The surface covered by the binder lay on molybdopterin-guanine dinucleotide biosynthesis protein B from Aquificota, and comprised the N-terminal segment and its adjoining strand, a helix, several nearby loops and the C-terminal end. The binder was a 118-residue nanobody (VHH). All structures and effects described here were predicted by computation, and none was tested in the laboratory.

Target sequence: MDIPVICIVGAHNSGKTTFITKLISLLKSEGYKITAVKHDPKGKAVTDTPGKDSFKMYQAGADQVILASPDKITSYIRPEKNYTPEYIIENLIVGDPDLIILEGFKWFDGIDKYEVIRKEEKRDLLLKDSPDLKGVITDYYGFNPSFDINDPVQFMEYLKREYLR

Starting nanobody sequence: QWQLVESGGGLVQAGGSLRLSCTASGFTLSDYYNGWYRQTAGNEREWVAFITLRGSTYYADSVKGRFTISRDNAKNTVYLQMNSLKPEDTAVYYCATSNMRYFRGKSWGQGTPVTVSS

Predicted structure:
Amino acid sequence: MDIPVICIVGAHNSGKTTFITKLISLLKSEGYKITAVKHDPKGKAVTDTPGKDSFKMYQAGADQVILASPDKITSYIRPEKNYTPEYIIENLIVGDPDLIILEGFKWFDGIDKYEVIRKEEKRDLLLKDSPDLKGVITDYYGFNPSFDINDPVQFMEYLKREYLR
Amino acid sequence: QWQLVESGGGLVQAGGSLRLSCTASGFTLSDYYNGWYRQTAGNEREWVAFITLRGSTYYADSVKGRFTISRDNAKNTVYLQMNSLKPEDTAVYYCATSNMRYFRGKSWGQGTPVTVSS
């Protein structure tokens, strides 16, 4: 089964997470199964709380801790240090999603990439020289193709045409 | 028909070196992600090294600094240079390709055995 994979990239505070959140909500409302992967290269995310049972089990050296709650299953897994997006997709996704969205991994070649940029950031594209850049999600003009950062329906309809069944 | 053929395995003493080759026929190897995997008896297949379409390389912690993946596009071949070999590196080594625009799982070679004697 062929599962489409895209990257959405952007500078810190570009609004990429807000856009991805709205996009996922729209795709789910149309019945698509979505897997999202957020890259945290600096390890700044807080994913568990010191003193909780799951944290204690992981600190004790468990290779995997699974917290089974009524509305969410959380898994904490010790990774290979130099994992790739391919490793994550191969080993960690659940079921057969209709689309995999990577937030980040801009350095990983060969995945179609879409950069989020706002006019107020006053910067050049991070991916200006990348052959993987397939479009820009933005609030201003001068890119082709471009998608309105404030209208995720536009990008969702594009994804439906280019990737989805 | 699409084929991946590994070669270069064999018996080597600990501390020695081997170079594995994986040659593709029927398709262009650099259009895909290429990797090396290994499997010991009774265990799951383990990722070893990965090279992207544009030549970026990644390694498992257990081989980092000792193994080098490379690709020769003119020969349609990916290599694994294995230095400072340890008995723990004993396995059947497989090359594989995958497409990350549409994840379809891997296409595999038939494997080349490597034995590292202590």

Residues were numbered sequentially along each chain, without an antibody numbering scheme. Each round compared a variant with the reference, the best design up to that point, and mutations were carried forward only if the variant replaced it.

In round 1, R54L+M100L lowered the predicted affinity relative to the starting design. The mutations removed a positive charge from CDR2 and put a branched side chain in CDR3. Neither design could be placed reliably on the target, so contacts offered no explanation, and the start remained the reference.

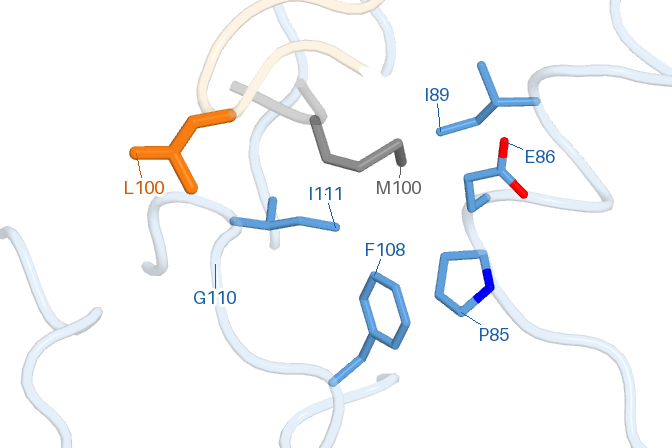
Binder mutation M100L, with the old side chain in gray, the new one in orange and target residues including P85, E86, I89 and I111 in blue. These views use one predicted model apiece and draw its polar contacts as dashes; the text counts only contacts that most of the models share.

The M100H+Y102W variant of round 2 seemed, in the model, to bind less strongly than the reference. It brought a more polar side chain and a larger ring into CDR3, but its binding mode was uncertain and the cause could not be traced.

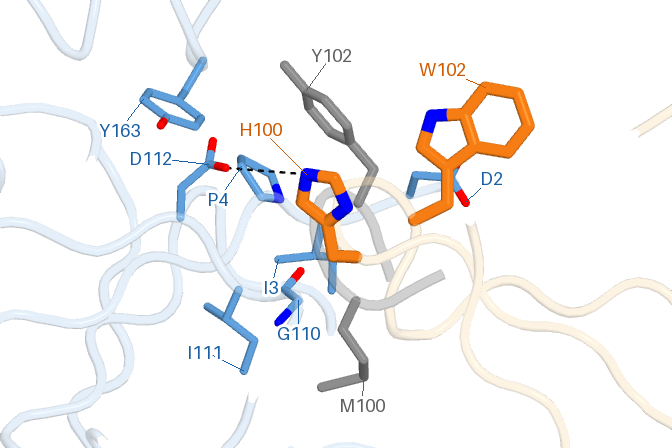
M100H+Y102W with target residues D2, P4, I111, D112 and Y163.

In round 3, R54N+S98H+Y102M was predicted to disfavor complex formation. The binder lost a charge in CDR2, gained bulk at position 98 and gave up the ring at 102. Again no dependable geometry emerged, and the mutations were dropped.

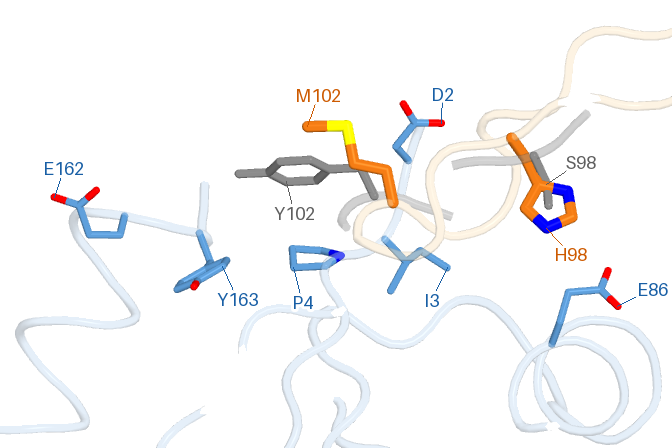
S98H+Y102M with target residues D2, P4, E86 and Y163.

Y33W+Y59D+Y102F, in round 4, appeared beneficial to predicted binding and gave the new reference. The nanobody now took up a well-defined position. In CDR1, W33 lay against target F108 and hydrogen-bonded to the backbone of target D109, while F102 in CDR3 rested on target D2, P4 and Y163. D59 in CDR2 only grazed target N82. Aromatic packing may have helped, although no mutation could be credited alone.

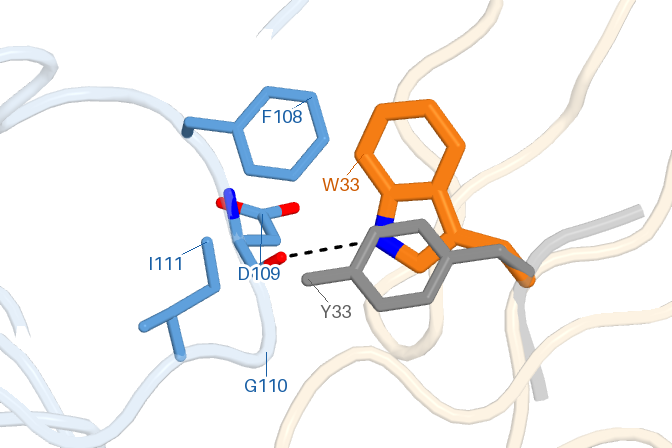
Y33W with target residues F108, D109, G110 and I111.

Computed affinity following L53F+F102Y in round 5 turned out much lower, and the reference stood. Binder L53 had touched target G110, and F102 had met target D2, P4 and Y163, whereas the variant had no reliable placement. Either the bulkier residue at 53 or the restored hydroxyl at 102 may have fitted poorly.

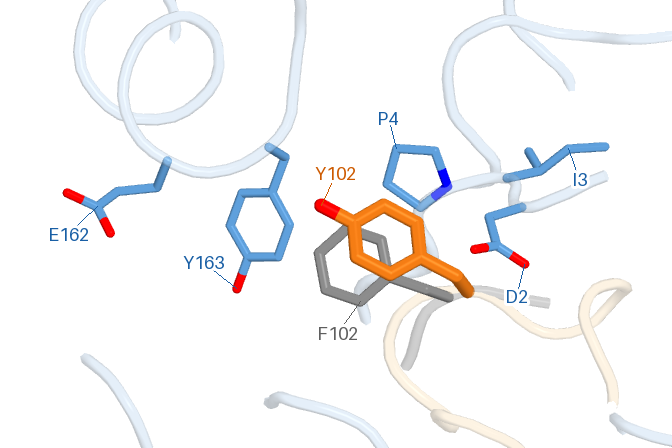
F102Y with target residues D2, P4, E162 and Y163.

In silico, W33N+F103Y raised affinity in round 6, and both mutations were kept. Binder N33 made only glancing contact with target F108 and D109. In CDR3, Y103 retained the main-chain hydrogen bond to target I3 and the packing on target I89, but leaned on target E86 in place of E90. Its hydroxyl may have suited this acidic helix, although contacts also shifted at binder F50, L53 and F102, leaving the source of the gain unresolved.

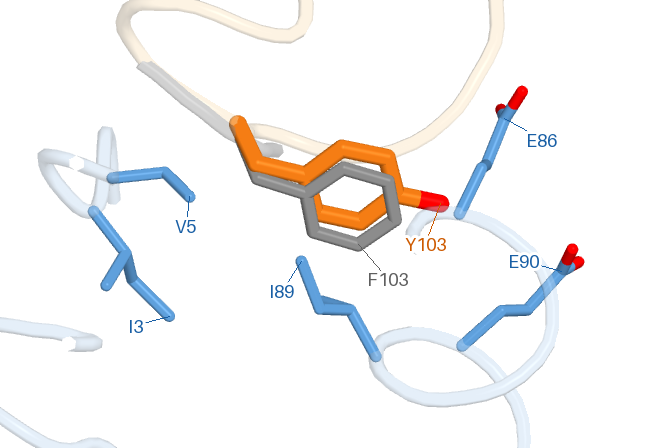
F103Y with target residues I3, E86, I89 and E90.

In round 7, the R54E+R104N variant was modelled as binding far less strongly than the reference, with no settled orientation. Binder R54 had formed salt bridges with target D109 and D132, and binder R104 with target D2. Reversing one charge and removing the other presumably spoiled the match to these acidic loops.

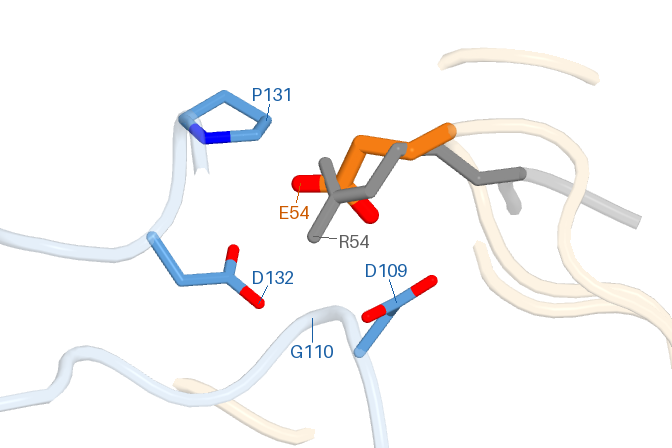
R54E with target residues D109, G110, P131 and D132.

R101T, alone in round 8, was predicted to disfavor complex formation strongly and was discarded. The threonine in CDR3 kept the main-chain hydrogen bond with target V5 and added hydrogen bonds to the backbone of target G110 and D112, but the salt bridge to D112 was lost. The new neutral contacts apparently could not replace a long, positively charged side chain.

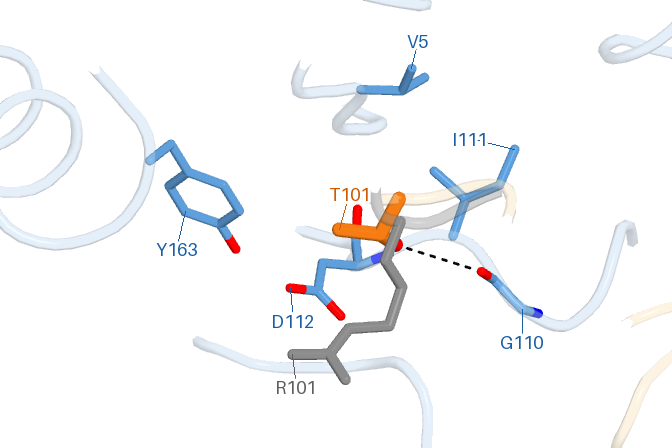
R101T with target residues V5, G110, I111 and D112.

In round 9, L53S+S56E+S98N appeared highly detrimental to modelled binding and left the binder's position uncertain. In the reference, L53 packed against target D109, S56 hydrogen-bonded to that same aspartate, and S98 hydrogen-bonded to target E86. A glutamate near D109 could have been repelled, but its effect was inseparable from those of the other mutations.

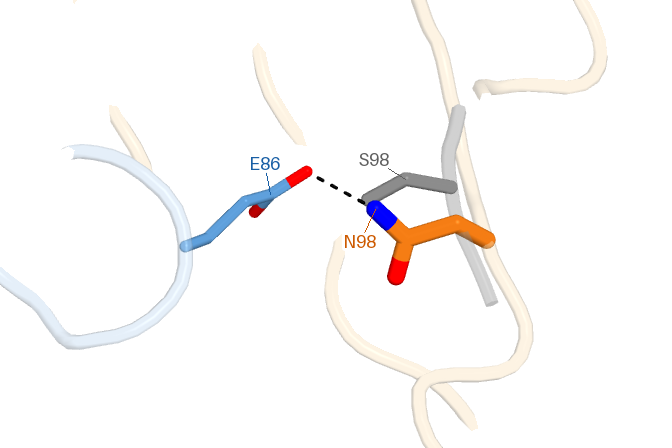
S98N with target residue E86.

Predicted affinity after M100H+R104Y in round 10 was much lower, and no trustworthy complex was obtained. Binder M100 had nestled against target P85, E86 and I111, and binder R104 had paired with target D2. A polar ring in a largely nonpolar site, the missing charge, or both could have been responsible.

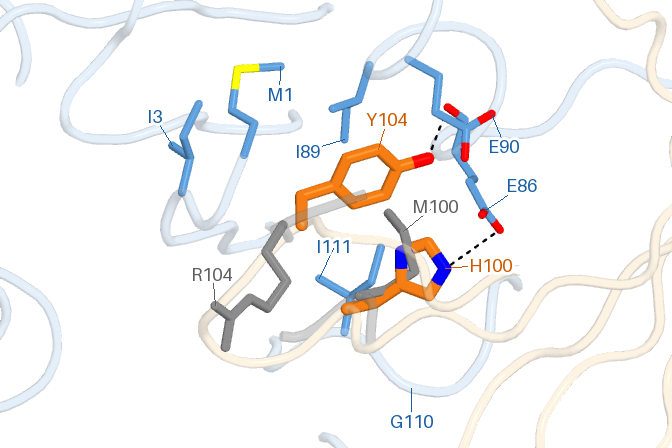
M100H+R104Y with target residues M1, I3, E86, I89 and I111.

In round 11, R101K+F102V reduced affinity in silico and was not retained. Binder K101 preserved both the main-chain bond to target V5 and the salt bridge to target D112. The smaller V102 touched target D2 but no longer reached P4 or Y163. That lost packing was a plausible cause, though lysine may also have been an imperfect substitute for arginine.

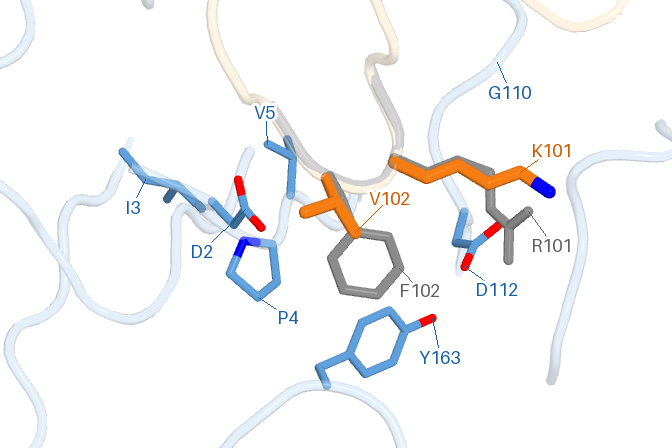
R101K+F102V with target residues D2, P4, V5, D112 and Y163.

The R101G+Y103K variant of round 12 seemed, by computation, to bind far more weakly than the reference and could not be positioned with confidence. The replaced residues had paired their backbones with target V5 and I3. The mutations removed the charge facing target D112 and the ring lying on target E86 and I89, and glycine may also have loosened CDR3.

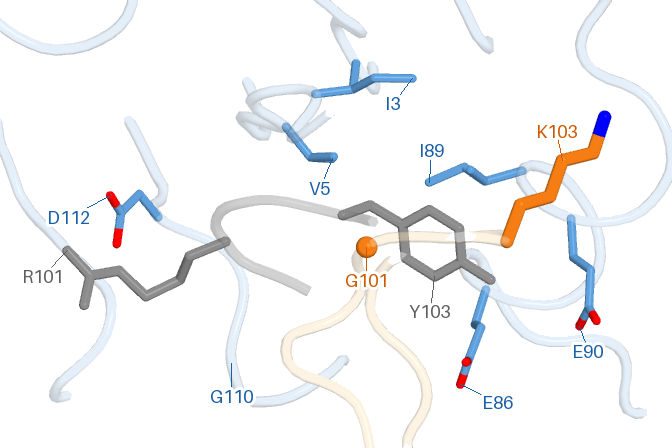
R101G+Y103K, laid onto the pose of the reference, with target residues I3, V5, E86, I89 and D112.

In round 13, N33Y was predicted to favor complex formation and was carried forward, restoring the starting residue. Where asparagine had scarcely reached the target, tyrosine packed against target F108 and G110 and hydrogen-bonded to the backbone of D109 and G110. Nearby, binder L53 gained a backbone hydrogen bond to target D109 as binder S56 lost its bond there. A ring with a polar tip probably suited this loop, which offered both a nonpolar face and exposed backbone.

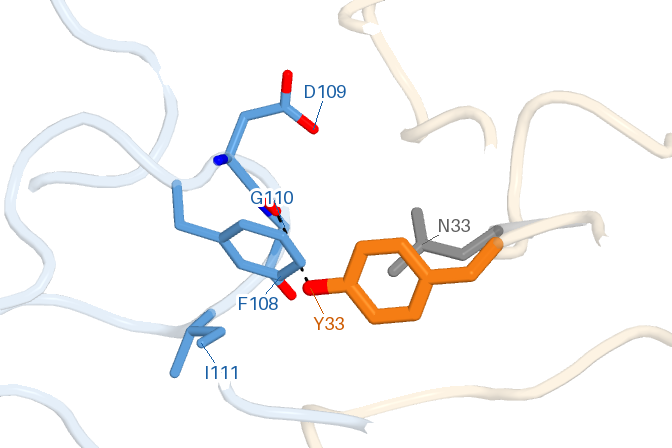
N33Y with target residues F108, D109, G110 and I111.

M100L+F102R appeared beneficial to computed binding in round 14, and the variant became the reference. Like the methionine, L100 contacted target P85, E86, I89 and I111. Binder R102 still lay on target P4, formed a salt bridge with target D2 and hydrogen-bonded to the backbone of target Y163, though it approached the like charge of target R165. The new polar contacts may have outweighed that repulsion, but a contribution from leucine could not be excluded.

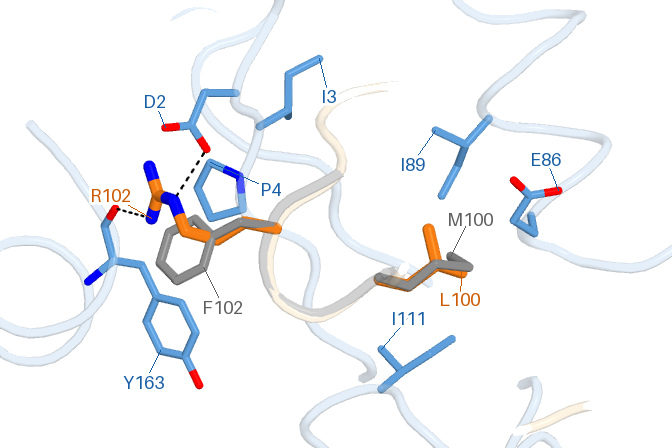
M100L+F102R with target residues D2, P4, E86, I89, I111 and Y163.

In round 15, modelled affinity following S98T turned out much lower, so serine was kept. Its hydrogen bond to target E86 gave way to simple packing, and binder Y33, Y58 and D61 lost contacts with target G110, N82 and E80, respectively. The added methyl group likely disturbed a close polar fit, which new contacts at binder L100 and Y103 did not offset.

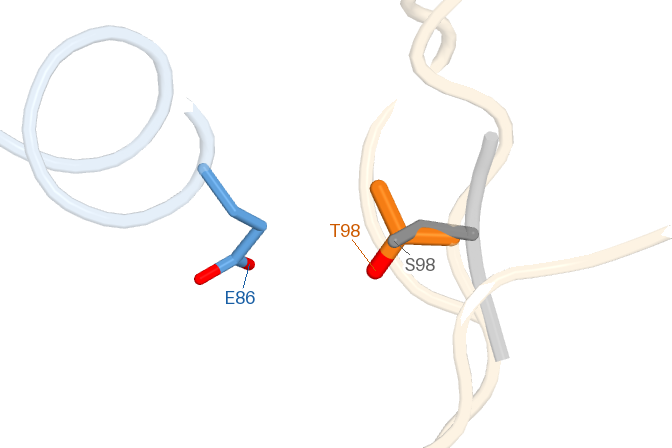
S98T with target residue E86.

In silico, T52M+S56K sharply lowered affinity in round 16 and left no well-defined complex. In CDR2, T52 had packed against target F108 and D109 and hydrogen-bonded to the latter, which binder S56 only brushed. Exchanging that hydroxyl for a longer, nonpolar side chain was a plausible cause, although the mutations were not tested separately.

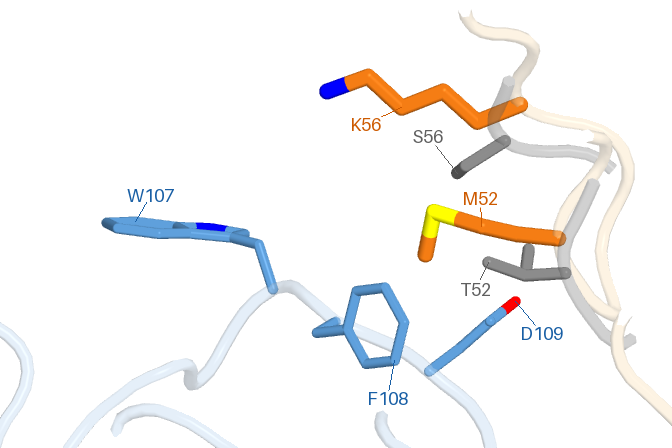
T52M+S56K with target residues W107, F108 and D109.

In round 17, the R54S+Y103F variant was expected to bind less strongly than the reference and was set aside. Binder S54 hydrogen-bonded to target D109 but lacked the arginine's salt bridge to target D132 and its contact with P131. Binder F103 kept the main-chain bond to target I3 but no longer touched target E86. Either loss could have accounted for the decline.

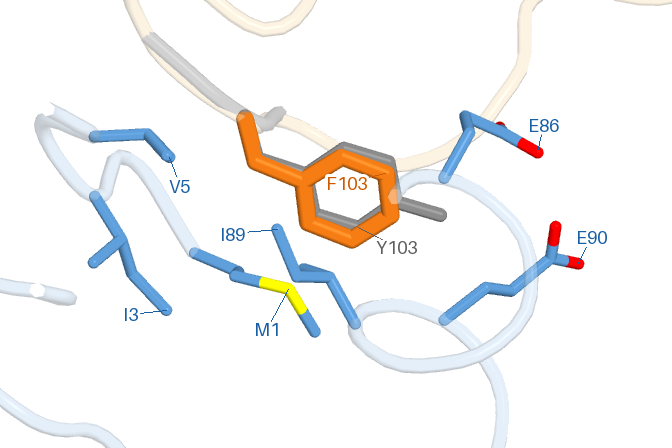
Y103F with target residues M1, I3, E86, I89 and E90.

The best design overall was the reference established in round 14. It differed from the start by Y59D+M100L+Y102R+F103Y, ranked far above it and had a confidently predicted interface.

Final nanobody sequence: QWQLVESGGGLVQAGGSLRLSCTASGFTLSDYYNGWYRQTAGNEREWVAFITLRGSTYDADSVKGRFTISRDNAKNTVYLQMNSLKPEDTAVYYCATSNLRRYRGKSWGQGTPVTVSS

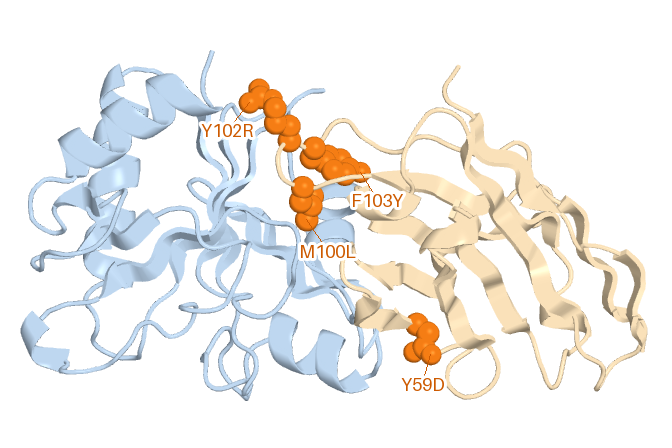
The whole final complex, with the target in pale blue, the binder in pale orange and the side chains that differ from the start as orange spheres.

Taken together, the predictions favored a CDR3 whose backbone at positions 101 and 103 paired with target V5 and I3, surrounded by positive charges facing acidic residues. The clearest case was binder R101 opposite target D112. Binder R102 and R104 met target D2, and binder R54 met target D132, although these positions were varied only in combination. Binder K106, never varied, bridged to target E86 and E90. Along the target helix, the preferred binder had a small hydrogen-bonding serine at 98, a nonpolar residue such as leucine at 100 and tyrosine at 103. Against the target loop from F108 to G110, it had tyrosine at 33, threonine at 52 and leucine at 53, supported by the rings of F50 and Y58.

The predictions argued most directly against threonine at binder position 98 or 101, suggesting that the first should stay small and the second positively charged. On the weaker evidence of combined mutations, they also disfavored acidic residues at 54 or 56, bulkier ones at 52 or 53, histidine at 100, valine or tyrosine at 102, and loss of the arginine at 54 or 104.